The target was a DUF5753 domain-containing protein from Streptomyces, with this sequence: MFLDVAELEHHATFLREVVITHVPGLFQTPDYARAVFGYMGPELSLSELEPRVERRMRRKAALQGDGAAEYETVVHEFALRILVADRQVARAQPQEILRQIERGHTVRVIPIDVQGFAGASSAMMYVGGPLPRLDTVLRDSPHGTAFLDAESQLDRFRKLFRKVKKAALDPVPSRDLIHRIAKEL

The starting design was a minibinder of 65 residues: QRDPELTREMKSELRYAYFEAKSRGLSTKDALKDVFETLKDFIEDNGAFGNPPAQELIEEFRRVL

Co-folded model of the target and the binder:
Amino acid sequence: MFLDVAELEHHATFLREVVITHVPGLFQTPDYARAVFGYMGPELSLSELEPRVERRMRRKAALQGDGAAEYETVVHEFALRILVADRQVARAQPQEILRQIERGHTVRVIPIDVQGFAGASSAMMYVGGPLPRLDTVLRDSPHGTAFLDAESQLDRFRKLFRKVKKAALDPVPSRDLIHRIAKEL
Amino acid sequence: QRDPELTREMKSELRYAYFEAKSRGLSTKDALKDVFETLKDFIEDNGAFGNPPAQELIEEFRRVL
């Protein structure tokens, strides 16, 4: 596979992300990302782990500066509550998301008690540009990142995203819930 | 049956053209003009003339240019 996530994100005009079990990669602290890479991967040495953390932190550049992509993410409450490491790391993560909301990024939360959990079985990101037919959906798996660009796959994500937004709280109630979860951790 | 999709190769070429134009500092509109020329050349060079997904993409360009 000869595609580069960072290059796609760098040139995107908008990004739409759905996450269920872990906080969005673009909002992860270094300690959170390190913890997740540590337990999700099979035996990773320190020499293998730290470059992955650094690569994830470099992706944040897609959200910085004039002309950065417009980013909107829907986060399931489950992702905010999983203890990926000790409580200090787990608490620092929702606090980082609150800082990103203050910077103007849109975050919606699907509460844990929403009936009929809207269809997302794994994290996915839609990478959008000025021509919808050239858009791409990124989907993480144990075998790496899948790049999905068939029209039916793009349409499935567009429909999915509308459904998960309906299940999610609006941004202000979402921020309030994130704040409460951070206090509870 | 389903309409043919744009080939992965065609989409890759068009994305590359767009990324390169933006890297040169072109506005989005000017970058899209370059991509449109690449699409036309690709159609001619590969005999993709009459390909429904290519025609749909041409129509999308007309809407944004």

Every structure and every change in binding described here was computed, and none was measured.

We begin with K11E+Y18K+S23R, all in the binder's first helix. Predicted affinity fell relative to the starting design, our first baseline, and the binder could no longer be placed with confidence. Its K11 had rested against target L134, hydrogen-bonded to the backbone of D149 and formed a salt bridge with E151, so a glutamate there probably faced repulsion. But the binder also gave up the Y18 ring that lay on target P130, and acquired a long side chain near target H11, so the blame could not be divided.

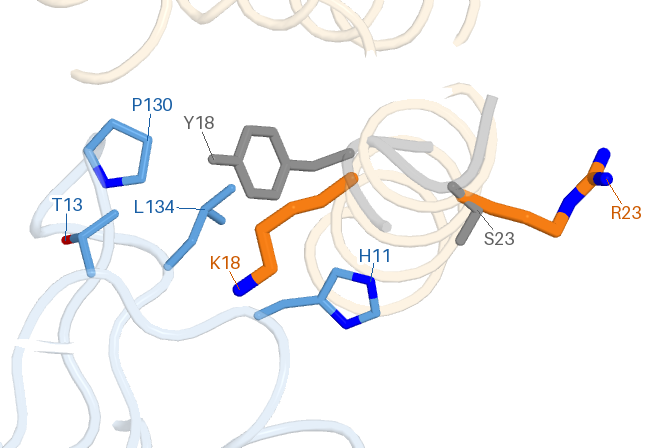
Y18K and S23R are laid onto the earlier pose near target H11, T13, P130 and L134, with old side chains in gray, new ones in orange and target residues in blue. These views use one predicted model apiece and draw its polar contacts as dashes; only those that persist from model to model count as bonds in the text.

The next design, R8Q+E60N+F61L, left predicted affinity about the same and was not kept. In the first helix, Q8 replaced arginine's salt bridge to target D149 with a hydrogen bond. In the third, N60 let go of target R133, while L61 still covered target L131. Binder K11 switched its salt bridge from E151 to D149, and binder L6 settled against R133, which may have offset the losses.

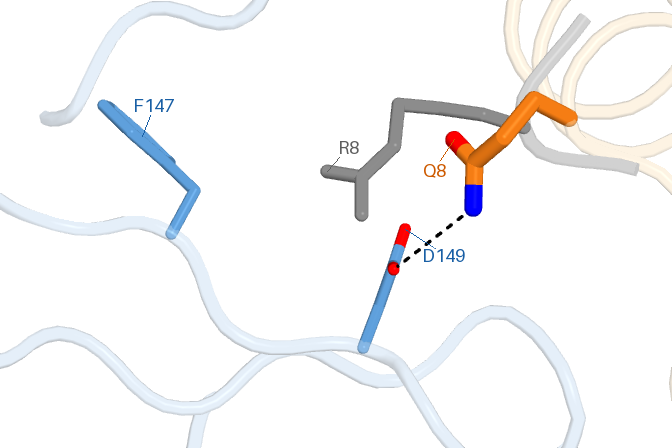
R8Q is shown with target F147 and D149.

With R15S+F61L, predicted affinity again held steady, and the baseline stayed. Binder R15, in the first helix, had reached both the backbone of target L134 and the charge of D149, whereas the short serine only grazed L134. Binder R8 lost its salt bridge too, though L61 stayed on target L131. The contacts did not explain why those losses cost so little.

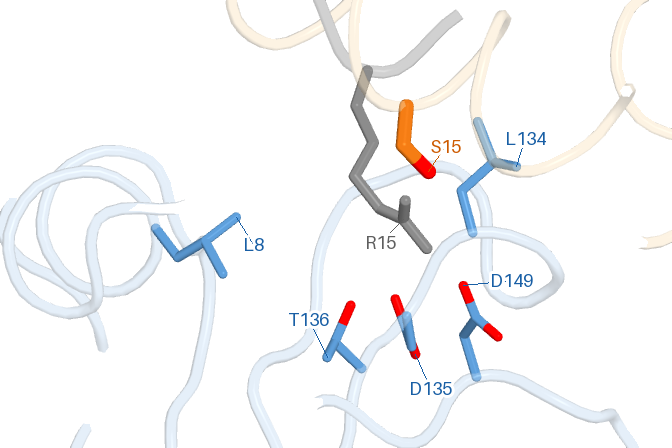
R15S appears among target L8, L134, D135, T136 and D149.

Then came S23D alone, in the first helix, and predicted affinity rose. The serine had scarcely reached target H11, but the aspartate formed a hydrogen bond with it. A carboxylate is a good acceptor for the NH of a histidine ring, so that bond was the likely source of the gain. This design became the baseline.

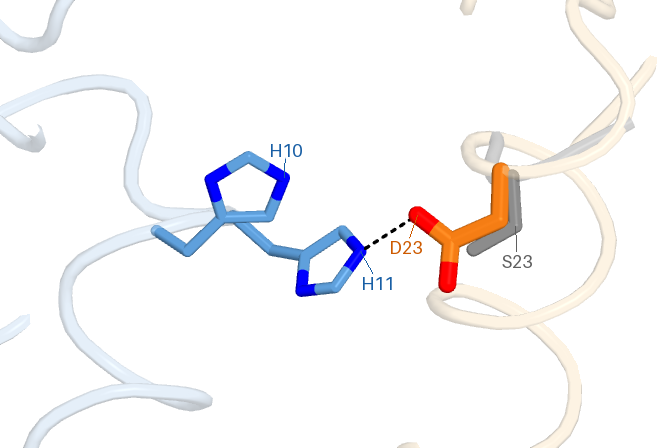
S23D is drawn beside target H10 and H11.

On that background, F19L+L57Q+F61K lowered predicted affinity and left the binding geometry uncertain. Binder F19 had lain across E7, L8 and H11 on a target helix. In the binder's third helix, F61 had covered target L131, and L57 had brushed R133. Shrinking one hydrophobic side chain and making the others polar plausibly weakened both patches, though no single substitution could be blamed.

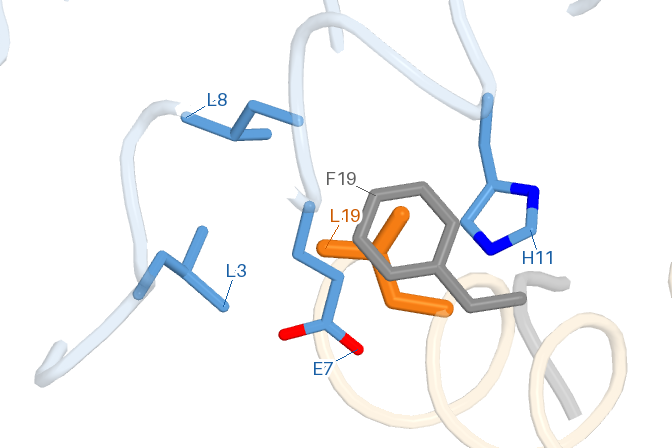
F19L is shown with target L3, E7, L8 and H11.

What about F19M by itself? Predicted affinity was essentially unchanged, so phenylalanine stayed. Methionine kept the packing against target E7 and H11, along with a backbone hydrogen bond to H11. It lost target L8, but binder R15 picked up that contact, and binder E13 met target M1. Apparently a flexible, nonpolar side chain could stand in for the ring.

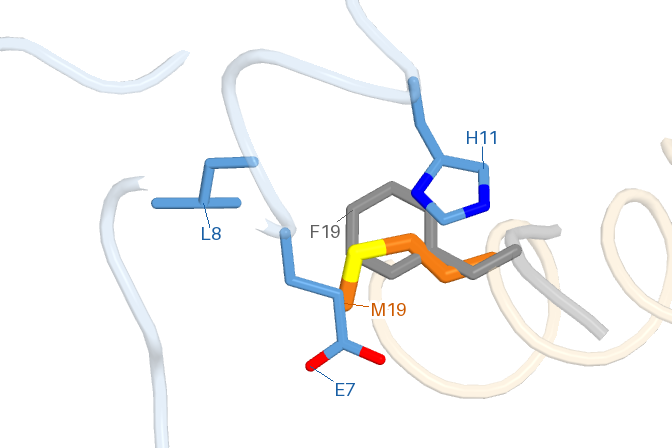
F19M appears alongside target E7, L8 and H11.

The combination R15A+D23H+E60Q sent predicted affinity down sharply, and no reliable complex emerged. Alanine could not reproduce arginine's bonds to target L134 and D149, histidine replaced the aspartate paired with target H11, and glutamine replaced a glutamate then lying on target L131. Since R15S and E60N had each been tolerated in other company, D23H or the combined losses seemed the likelier cause.

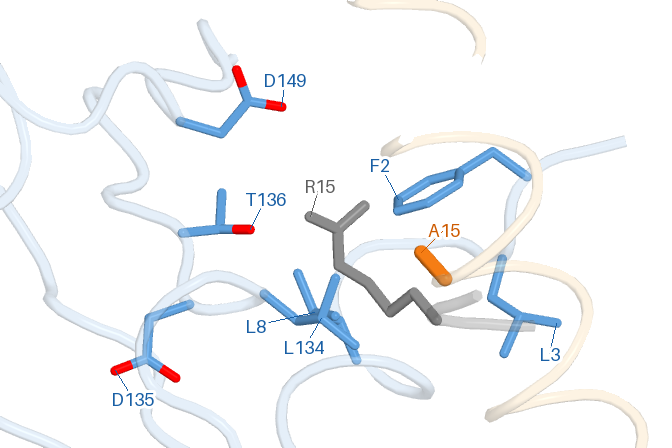
R15A is shown among target F2, L3, L8, L134, D135, T136 and D149.

When R15E was tried alone, predicted affinity fell, and the binder's position became uncertain. Compare this with the earlier serine, which had simply removed the positive charge facing target D149. Glutamate reversed it, presumably setting one carboxylate against another. This site seemed able to cope with a missing salt bridge more easily than with repulsion.

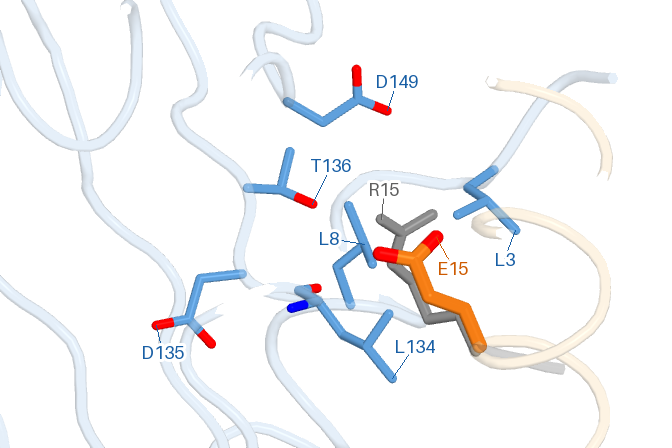
R15E is drawn with target L3, L8, L134, D135, T136 and D149.

Next, F19V+D23P also brought a fall in predicted affinity, with no dependable placement. Both binder positions had faced the target helix carrying H11. Valine has less reach than phenylalanine or methionine, and proline lacks aspartate's hydrogen-bonding side chain. Neither favors a helix, so the cause may have been lost contacts, a distorted first helix, or both.

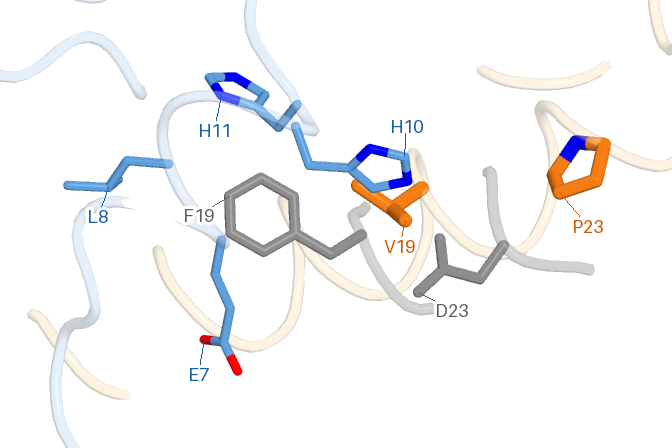
F19V and D23P appear with target E7, L8, H10 and H11.

Moving to the second and third helices, F36R+E60M made little difference to predicted affinity and was set aside. Binder position 36 had no lasting contact with the target before or after, and M60 gave up glutamate's packing on target L131. The binder lost some other packing around P130 and L131, while its R15 gained contacts with target L134 and T136, perhaps in compensation. Once again, E60 looked dispensable.

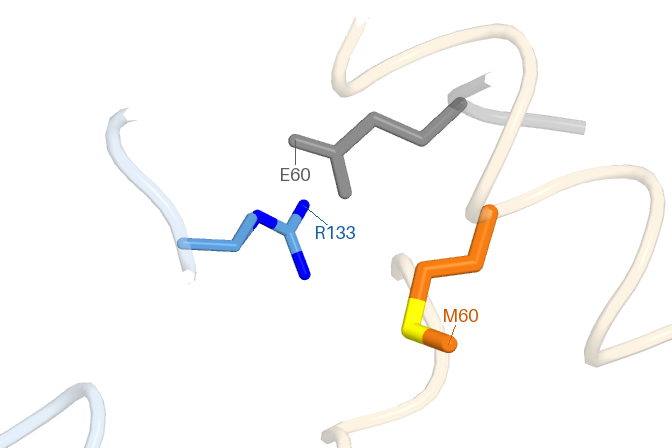
E60M is shown near target R133, with the old binder laid onto the new pose.

Back in the first helix, R8K+Y16F left predicted affinity level, and the baseline stood. Binder R8 had been hydrogen-bonded to the backbone of target F147, and lysine formed a salt bridge with D149 instead, trading one polar link for another. F16 lay against target M1 as tyrosine had, suggesting that the hydroxyl contributed little.

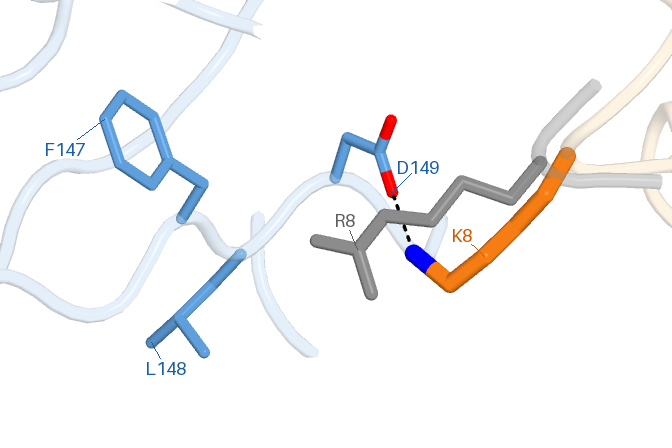
R8K is drawn beside target F147, L148 and D149.

The design K11R+L32F+F61N changed all three helices, and predicted affinity fell steeply. No convincing bound arrangement remained, so we have only the old contacts to go on. Arginine kept the charge of binder K11, but its broader tip may have fitted poorly among target L134, D149 and E151. Phenylalanine added bulk where binder L32 had met target P130, and asparagine put a small polar group where F61 had covered target L131. Any of these could have contributed.

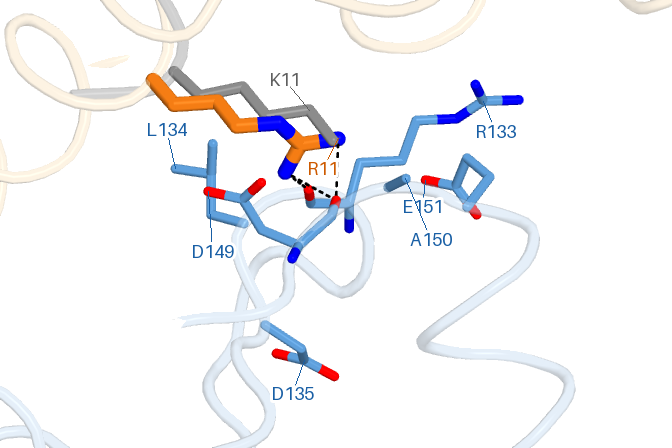
K11R appears among target R133, L134, D135, D149, A150 and E151.

Under R8N+L14A+Y16R, predicted affinity dropped. Binder N8 lost arginine's hydrogen bond to the backbone of target F147 and only brushed D149. A14 still met target L134, though with less nonpolar surface to offer than leucine, and R16 hardly reached target M1. The first helix seemed to have loosened its hold at several points, none of them tested separately.

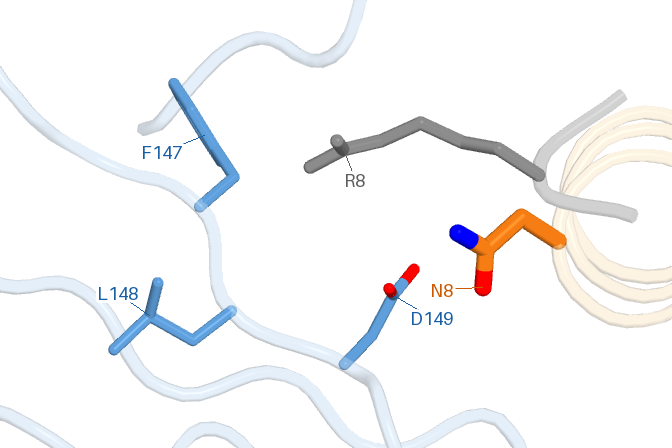
R8N is shown with target F147, L148 and D149.

The pair D23H+T28E reduced predicted affinity too, leaving the complex poorly defined. The binder lost the aspartate that had bonded to target H11, and in its second helix a longer, charged glutamate replaced the threonine resting on target P130. Both designs containing D23H had now fared worse, which fitted a useful role for aspartate, although histidine had never been tried alone.

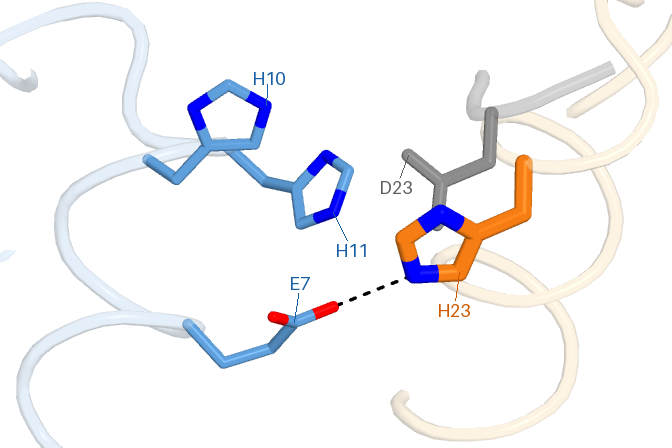
D23H is drawn near target E7, H10 and H11.

With Y18R+F19M, there was a large fall in predicted affinity, and the binder could not be reliably positioned. Here we have a helpful comparison, because F19M alone had been neutral on this same baseline. That pointed to Y18R, by itself or together with the methionine. Binder Y18 had lain against target P130, and aromatic rings pack well on proline. A flexible, charged side chain was probably a poor replacement, consistent with the earlier design containing Y18K.

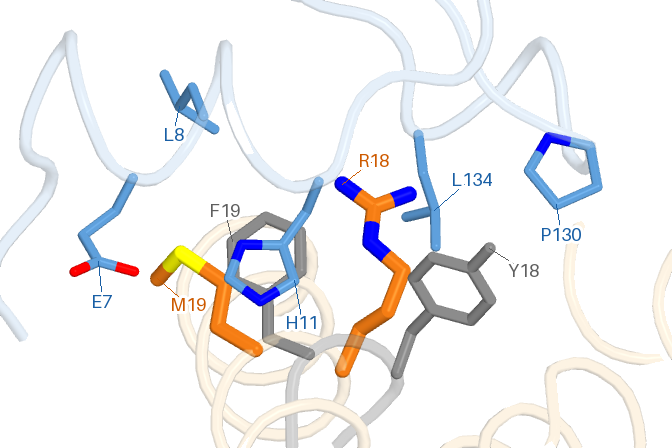
F19M and Y18R appear with target E7, L8, H11, P130 and L134.

Now consider E13Q+Y16R+L57I, which raised predicted affinity. In the third helix, I57 packed against target R133, which leucine had only skimmed. In the first, R16 maintained contact with target M1, and position 13 stayed out of steady contact. Binder R15 added packing on target L134 and hydrogen bonds to T136 and the backbone of D135, while binder E5 lost target A150. Closer packing may have helped, as may a more positive helix near the target's acidic residues, but no substitution was isolated. All three joined S23D in the baseline.

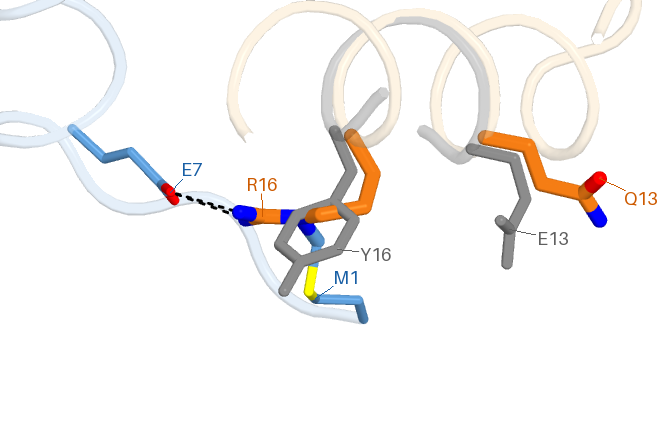
Y16R and E13Q are shown with target M1 and E7.

From there, E5D+R16Q produced another rise in predicted affinity and became the baseline. In the binder's opening loop, D5 kept glutamate's packing on target E151 and the hydrogen bond to its backbone, and added a salt bridge to R133. Q16 touched target M1 and E7 only lightly. Binder K11 gained packing on R133 and D149 but lost its salt bridge to E151, and binder R15 gave back some of its recent contacts. The new bridge may have outweighed those losses and D5's closeness to the like charge of E151, though a contribution from R16Q could not be excluded.

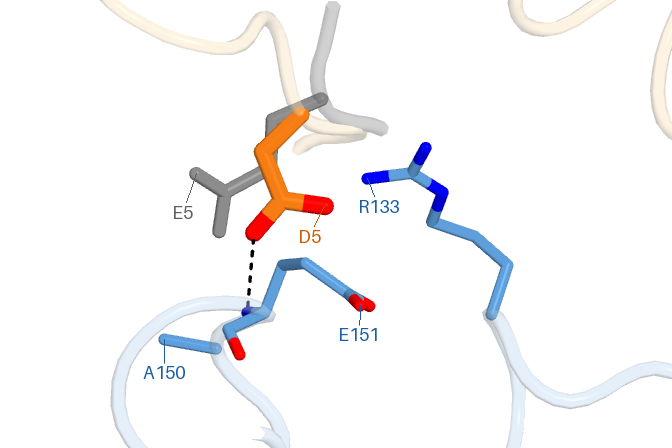
E5D is drawn among target R133, A150 and E151.

The single substitution K22R, in the first helix, made predicted affinity fall, so lysine stayed. Both side chains lay against target H11, and both carried a positive charge. Arginine's bulkier end may have been harder to accommodate, but the contacts themselves offered no explanation.

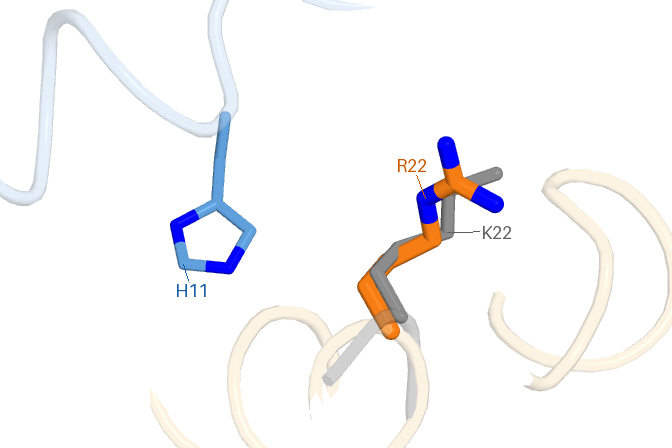
K22R is shown beside target H11.

The best design overall therefore carried E5D+E13Q+Y16Q+S23D+L57I, with position 16 having passed through arginine on the way. Its predicted affinity was far above that of the start, and its interface was modelled with confidence.

Its sequence was: QRDPDLTREMKSQLRQAYFEAKDRGLSTKDALKDVFETLKDFIEDNGAFGNPPAQEIIEEFRRVL

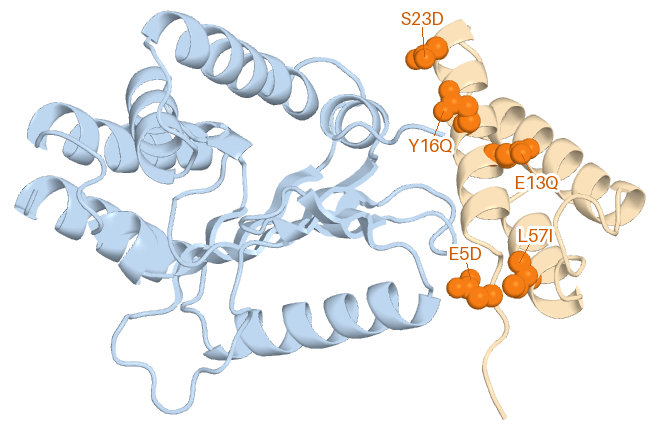
The whole final complex is shown with the target in pale blue, the binder in pale orange and the side chains that differ from the start as orange spheres.

So what did this target want from a binder? The predictions favored nonpolar cover for the target loop containing P130, L131 and L134. The binder supplied it with an aromatic ring at position 18, supported by L14, T28, L32 and a hydrophobic residue at 61, where leucine was also tolerated. Against the target helix bearing E7, L8 and H11, they favored phenylalanine or methionine at binder position 19, lysine at 22 and aspartate at 23, the only gain traced to a single substitution. Near target D149, the best design kept binder K11 and R15, positive side chains that also bonded to the target's backbone. At target R133, it offered a salt bridge from binder D5 and packing from I57, each introduced alongside other changes. Binder positions 8, 16 and 60 were more forgiving.

The predictions argued most directly against glutamate at binder position 15 and arginine at 22, and fairly strongly against replacing the ring at 18 with a positive side chain. More tentatively, since these substitutions came in groups, they discouraged replacing K11, putting leucine or valine at 19, putting histidine or proline at 23, and making position 61 polar.